Fitting a helical minibinder to 4-oxalocrotonate tautomerase

This site on 4-oxalocrotonate tautomerase from Fulvimarina manganoxydans posed a mixed chemical problem. Its helices and loops presented alanines and glycines, which offer little to grip, among glutamates, which are costly to strip of water without a polar partner. A 90-residue minibinder had to accommodate both. All structures here were computed, and every stated effect on binding came from a calculated assessment of the interface rather than from experiment.

Target sequence: MPFIHVRYSGESLSVKAIEALRSTILDEMASTMHKVRDLTSVLIERVEGADWTVGGTIRMSAAHVEAIVTAGTNSEAEKAAFIAAVYGRLAELFGPNLSEATYVVVREVPSVSWGYGGRTQEARRLERDGAKA

Starting binder: GDEIEALLRELEAALQRIERLEARLRPGEDEAVRRSARWVRWAFAAYRAAAEERPGMTPDQRRAFARSLRRLLRQMRALVRRIEEVLRNS

Here is the predicted structure of the unmutated complex.
């Protein structure tokens, strides 16, 4: 159910590094964030980073992560664990040159405002709740 | 008494060791190591809080959470080795 987008610049990460990053995101979404693994969509892309700056200084290695989840489904502690885990993996893969001003964002979207398979998350919630009735 | 509780105890012990080793570093030096120490502290606090909120995890959730804890423990142990090397070479 969540969508996670990683953008990074600099040298291409190896296949093993990409697998490690993807595995971390999948595990954290399944464990602390309570998301369905089979519905977790992860996009990891390398971007040309000529204009990627921190504090006005061009960075040769940089990363940014946005994770979209349904609002009201995660606690503060769960989001903090996800943010810490993903940042920690990025720091391992990029080494000491990764700026601490590397953002991992949890974007919380109202259940009526996004979905998969052409249906809102709210419609799917109502279907699950109706099936229990 | 389960694996998650055992891992949380190991993480706490590793963090205490990191804090003792970090205290031996010279002020204003080794910023990368100090950043890593701050990060593991924040990560452990977050995982501990998340575990306390969900005592009824499914078997699959428990396995994924244990993997996350084992990953953090590996990272803490690697940080211990990095600090020990810094202290040995100073």
């Amino acid at each position: 159910m969540p969508f996670i987008h990683v953008r990074y610049s600099g040298e291409s990460l190896s296949v093993k590094a990409i697998e490690a990053l993807r595995s971390t995101i999948l595990d954290e979404m399944a464990s602390t964030m309570h998301k369905v693994r089979d519905l977790t969509s992860v996009l990891i892309e390398r971007v040309e980073g000529a204009d990627w700056t921190v504090g006005g200084t061009i960075r040769m290695s940089a990363a940014h992560v946005e994770a979209i989840v349904t609002a009201g489904t995660n606690s503060e502690a769960e989001k903090a664990a996800f943010i810490a885990a993903v940042y920690g993996r990025l720091a391992e893969l990029f080494g000491p040159n990764l700026s601490e001003a590397t953002y991992v964002v949890v974007r919380e979207v109202p259940s009526v405002s996004w979905g998969y398979g052409g249906r809102t998350q709210e419609a799917r919630r109502l279907e699950r709740d109706g099936a229990k009735a | 008494g389960d694996e998650i509780e055992a891992l949380l105890r190991e993480l706490e012990a590793a963090l205490q060791r990191i804090e003792r080793l970090e205290a031996r570093l010279r002020p204003g030096e080794d910023e990368a190591v100090r950043r890593s120490a701050r990060w593991v502290r924040w990560a452990f606090a977050a995982y501990r809080a998340a575990a306390e909120e969900r005592p009824g995890m499914t078997p699959d959730q428990r396995r994924a959470f244990a993997r996350s804890l084992r990953r953090l423990l590996r990272q803490m142990r690697a940080l211990v080795r990095r600090i020990e090397e810094v202290l040995r070479n100073s």

The starting design, which served as the first lead, met the target with its second and third helices and the loop between them. Each step made one or two swaps in the binder and was compared with the current lead.

Step 1. W42K + A46F changed two positions in helix 2, where W42 had grazed target E100 and A46 had rested against target A80 and A81. The modelled interaction became far weaker, and both swaps were dropped. No reliable bound arrangement emerged. Phenylalanine may have been too large for a close approach of two helices, although the loss of tryptophan could also have mattered.

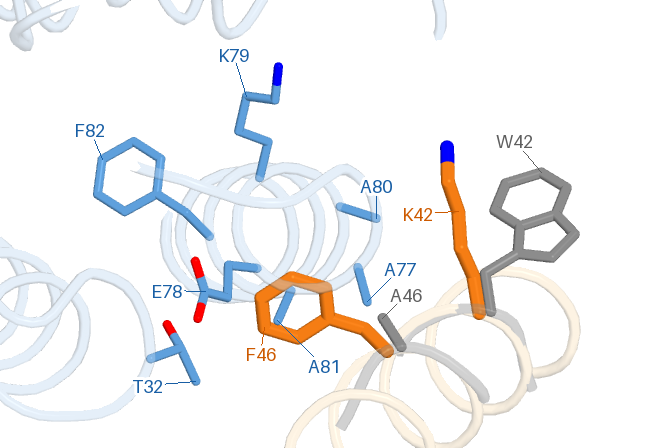
A46F and W42K, laid onto the earlier pose near target A80 and A81, with old side chains gray, new ones orange and target residues blue. Each close-up shows one of several predicted models, with close polar atoms joined by dashes; the text goes by what most predictions agree on, which may be fewer bonds.

Step 2. Q61E + Q75N altered helix 3. Q61 had brushed target A30, S31 and H34, while Q75 had hydrogen-bonded to and lain against target E92. The variant scored about level with the current lead, which stayed in place. E61 kept the same faint contacts, and the shorter N75 only skimmed E92, at no evident net cost in this pairing.

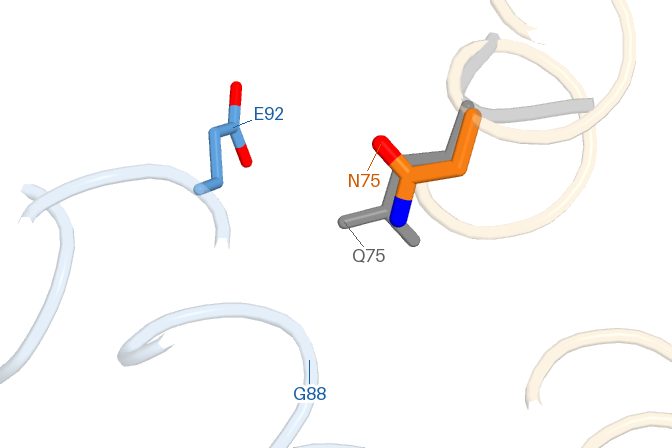
Q75N beside target G88 and E92.

Step 3. Y47V + R54E replaced a helix 2 tyrosine that hydrogen-bonded to target E28 and touched T32 and A81, along with a loop arginine that hydrogen-bonded to target H34. Predicted binding weakened, and neither swap was kept. The model could not place the binder with confidence. Plausibly, valine lacked the reach and hydroxyl of tyrosine, or the new glutamate suited this acidic surface poorly.

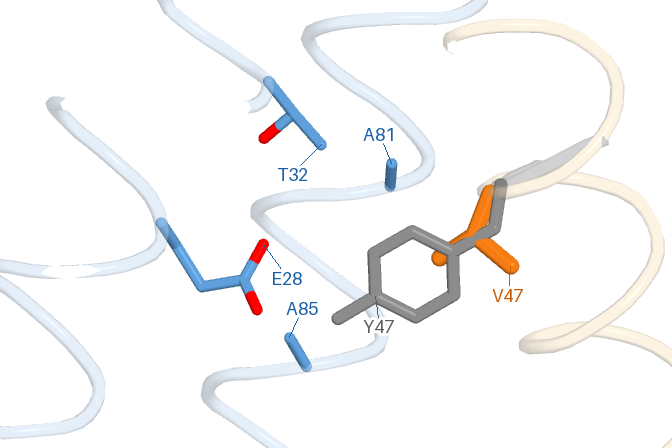
Y47V among target E28, T32, A81 and A85.

Step 4. In E53T + R74I, both outgoing residues sat near like charges. E53 in helix 2 hydrogen-bonded to target S75 beside E78, and R74 in helix 3 lay near target R89. The pair scored below the current lead and was set aside. T53 hydrogen-bonded to E78, I74 made no lasting contact, and binder A50 and R54 gained contacts with E78, with R54 also reaching the target T73 backbone. Removing apparent repulsions was not enough, perhaps because the S75 bond went too.

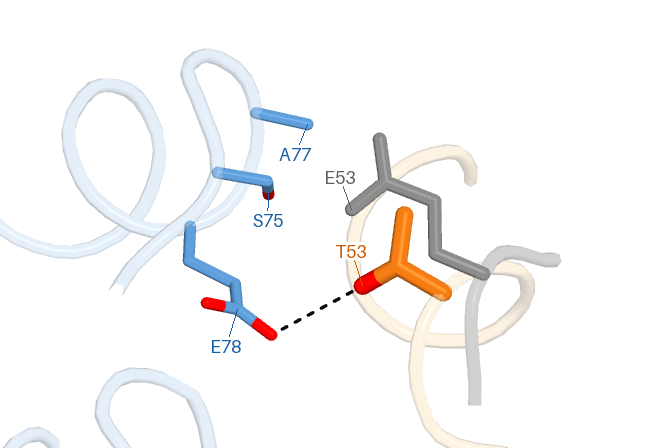
E53T near target S75, A77 and E78.

Step 5. E53L + A64M put hydrophobic side chains in place of the partner of target S75 and a helix 3 alanine lying against target S31. The computed interaction weakened sharply, so the current lead stood. No dependable pose was found. Leucine could not supply the hydrogen bond, and methionine may have crowded S31, but their effects could not be separated.

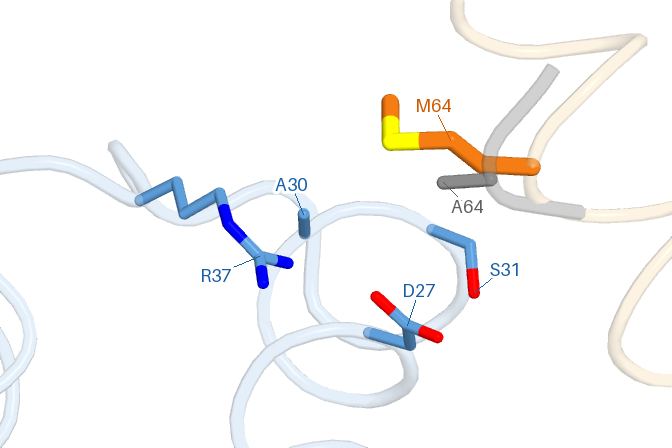
A64M near target D27, A30, S31 and R37.

Step 6. A32W + S68H enlarged A32 in helix 2, which had only just reached target P96, and S68 in helix 3, which had hydrogen-bonded to target E28. The modelled interaction grew stronger, and this variant became the current lead. W32 settled against P96, a typical pairing of aromatic and proline rings, while H68 kept the E28 bond and added packing. Binder R35 gained a salt bridge to target E100, binder Y47 traded its E28 bond for the target A85 backbone, and binder W39 lost its bond to the target A84 backbone. Either swap could have driven the gain.

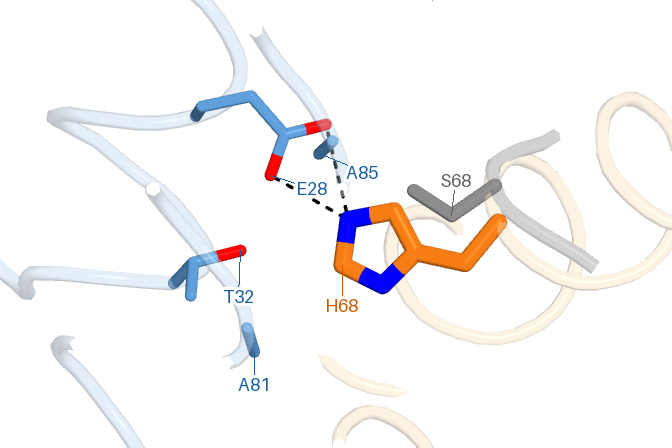
S68H near target E28 and T32, with the old binder laid onto the new pose.

Step 7. A50T + A64I introduced beta-branched residues at A50 in helix 2, which touched target A77, and at A64, then in faint contact with target S31. The result fell far below the current lead and was discarded. The prediction gave no trustworthy complex. Branching next to the backbone is awkward in helices and may have obstructed a close fit at either position.

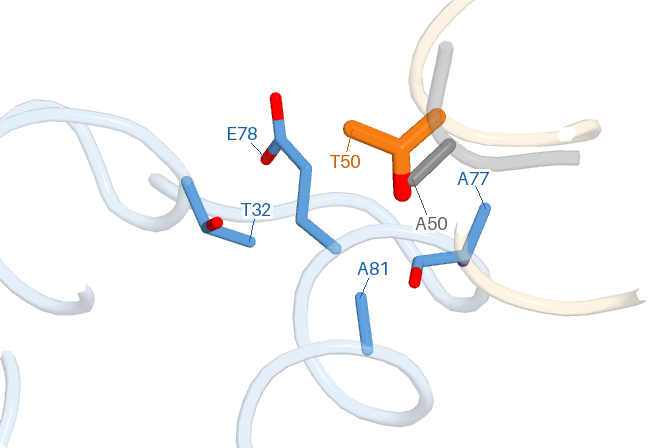
A50T near target T32, A77, E78 and A81.

Step 8. A50L + H68S lengthened the side chain facing target A77 and restored serine where histidine had bonded to and leaned on target E28. This design scored above the current lead and replaced it. L50 reached target T32 and E78, apparently filling space that alanine had left open, and S68 hydrogen-bonded to both E28 and S31. Binder W32 spread onto target A91 and G95, while binder R35 exchanged its salt bridge for a bond to target Y87. Histidine was evidently dispensable, though leucine's own contribution was not isolated.

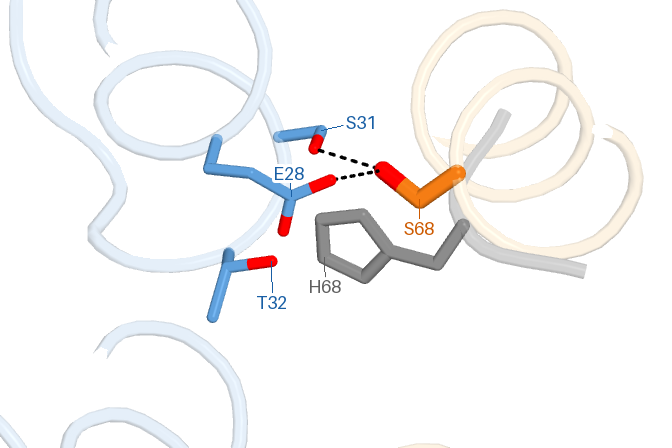
H68S near target E28, S31 and T32, with the old binder laid onto the new pose.

Step 9. V40A trimmed a helix 2 valine that had no steady contact with the target. Predicted binding strengthened, and the swap was carried forward. A40 made no steady contact either, and binder W39 lost some packing on target A84, so the contacts did not explain the gain. Alanine's greater preference for helices was one possible cause.

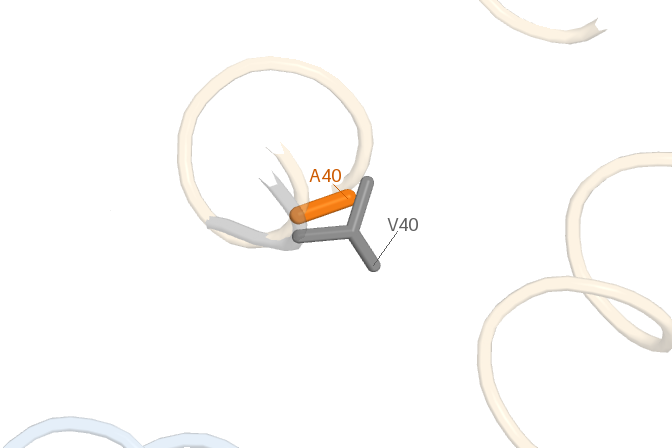
V40A, with no target residue close enough to be drawn.

Step 10. F65M exchanged a helix 3 phenylalanine, by then only grazing target S31, for a flexible hydrophobic chain. The modelled interaction was essentially unchanged, and phenylalanine was retained. M65 had no persistent target contact, suggesting that this position contributed little directly.

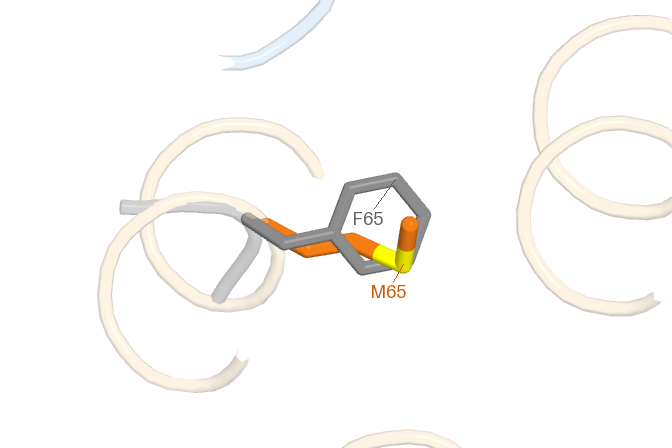
F65M, with no target residue near enough to appear.

Step 11. E53K + R54N changed the partner of target S75 and its neighbor in the loop. R54 by now hydrogen-bonded to target H34 and the backbone of S31 and T32, and formed a salt bridge with E78. The variant ranked below the current lead and was not adopted. K53 merely brushed target A77, and N54 lost steady contact altogether. Asparagine probably lacked the length and charge to sustain arginine's network, though the S75 bond vanished as well.

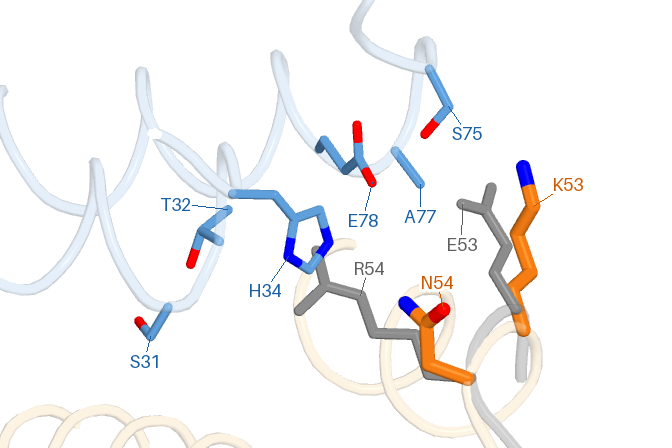
R54N and E53K near target S31, T32, H34, S75 and E78.

Step 12. L50T + E53H replaced the leucine lying across target T32, A77 and E78, together with the glutamate bonded to target S75. The computed interaction weakened, leaving the current lead intact. T50 hydrogen-bonded to the A77 backbone, while H53 found no stable partner. The new bond seemingly could not repay the lost packing and S75 contact.

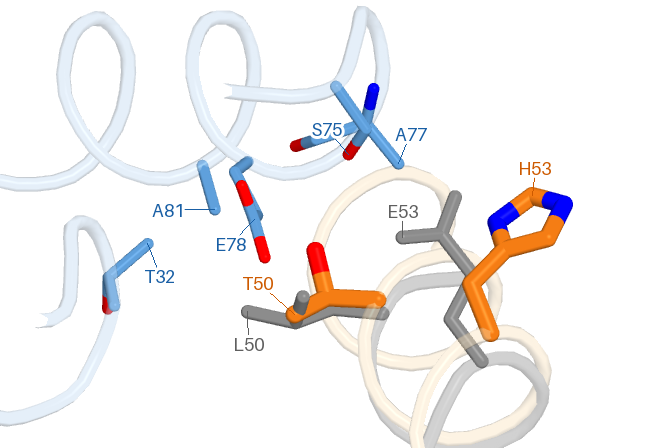
L50T and E53H near target T32, S75, A77 and E78.

Step 13. Y47H placed a smaller aromatic ring where tyrosine hydrogen-bonded to target E28 and rested on A81. It scored below the current lead, so tyrosine stayed. H47 preserved the A81 contact but not the E28 bond. This single swap suggested that tyrosine's long reach to a polar partner mattered, consistent with step 3.

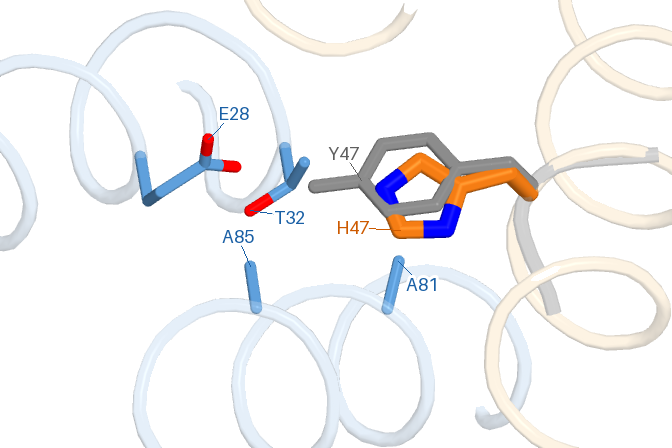
Y47H among target E28, T32, A81 and A85.

Step 14. E53L + A64I again altered the binder residues touching target S75 and S31. Modelled binding became much weaker, and the pair was rejected. L53 scarcely touched target A77, I64 pressed against target A30 and S31, and binder R35 lost a bond to the target L98 backbone. Every enlargement of A64 had accompanied a large loss, which hinted at limited room, although each came with a second swap.

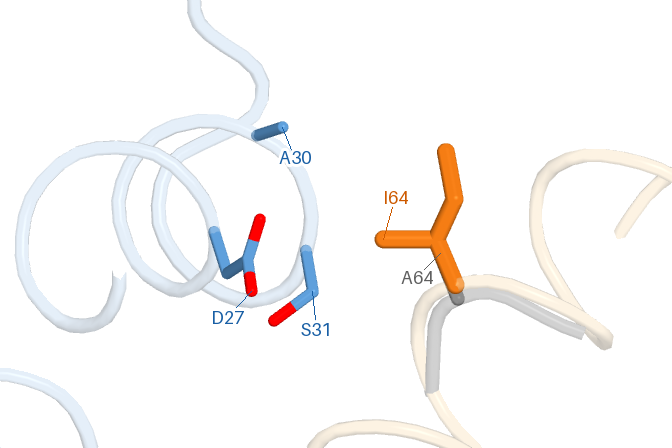
A64I against target D27, A30 and S31.

Step 15. W32Y changed the ring covering target A91, G95 and P96. The predicted interaction held about steady, and the current lead kept its tryptophan. Y32 still lay on G95 and P96 and hydrogen-bonded to the A91 backbone, so this patch appeared to accept either aromatic residue.

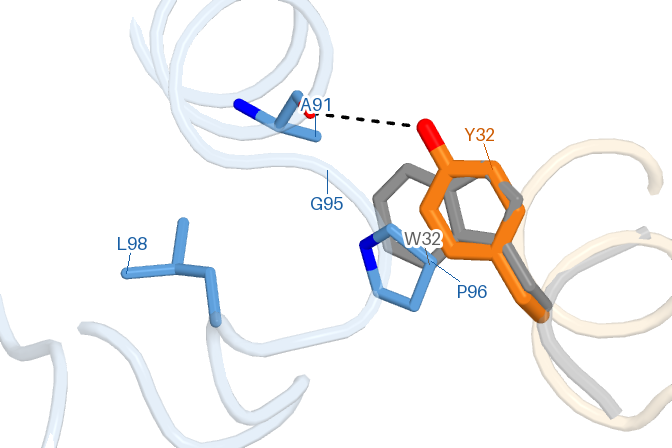
W32Y near target A91, G95, P96 and L98.

Step 16. E53T + R71K replaced the partner of target S75 and a helix 3 arginine that formed a salt bridge with target E28, close to R89. The design scored far below the current lead and went no further. T53 had no steady contact, and K71 paired with target D27 instead. Keeping the positive charge had not kept the partner, and the lost E28 and S75 interactions may both have contributed.

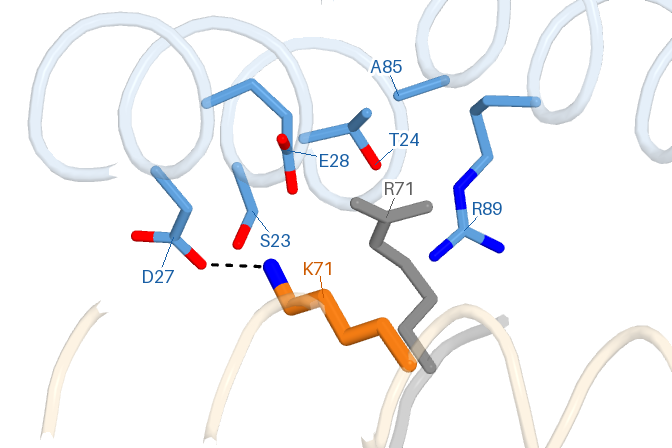
R71K near target D27, E28 and R89.

Step 17. Q75N, this time alone, shortened the glutamine that hydrogen-bonded to and lay against target E92. The modelled interaction weakened, and glutamine was kept. N75 hardly reached E92, pointing to a need for the extra methylene. The contacts did not reveal why the same loss had been tolerated in step 2, with Q61E and an earlier lead.

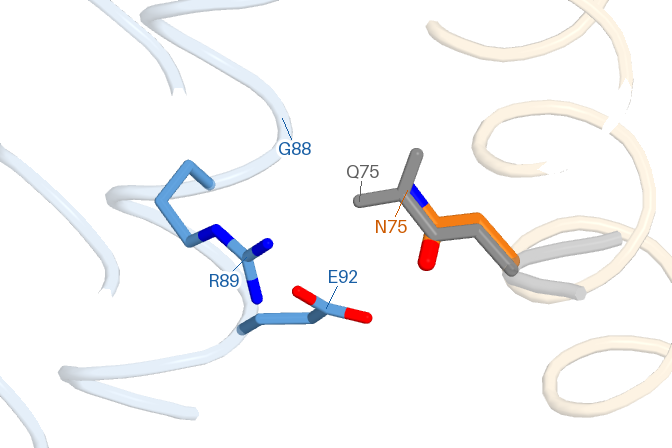
Q75N near target G88, R89 and E92.

The best design was the one from step 9, carrying A32W + V40A + A50L. It scored far above the start, with a confidently predicted interface.

Final binder: GDEIEALLRELEAALQRIERLEARLRPGEDEWVRRSARWARWAFAAYRALAEERPGMTPDQRRAFARSLRRLLRQMRALVRRIEEVLRNS

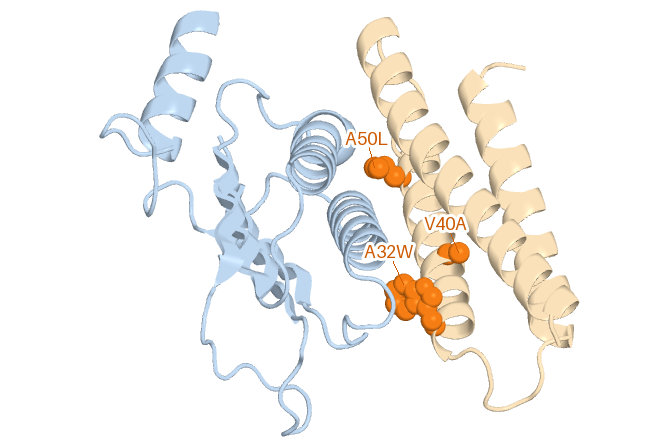
The final complex, with the target pale blue, the binder pale orange and side chains that differ from the start as orange spheres.

For this target, the predictions favored nonpolar packing bordered by polar side chains long enough to meet their partners. Packing came from an aromatic residue at binder position 32 over target G95 and P96, and from leucine at 50 across target T32, A77 and E78. Binder W39 on target Y87 and G88, and binder R35 and R38 beside target E100, stayed throughout but were never varied. Away from the interface, alanine was preferred to valine at 40.

Among polar contacts, the models favored binder Y47, S68 and R71 around target E28, binder Q75 at target E92, binder R54 between target H34 and E78, and binder E53 at target S75 despite the nearby like charge. They argued against shortening Y47 or Q75. On the less certain evidence of paired swaps, they also argued against bulk at 46 and 64, threonine at 50, and replacing E53, R54 or R71.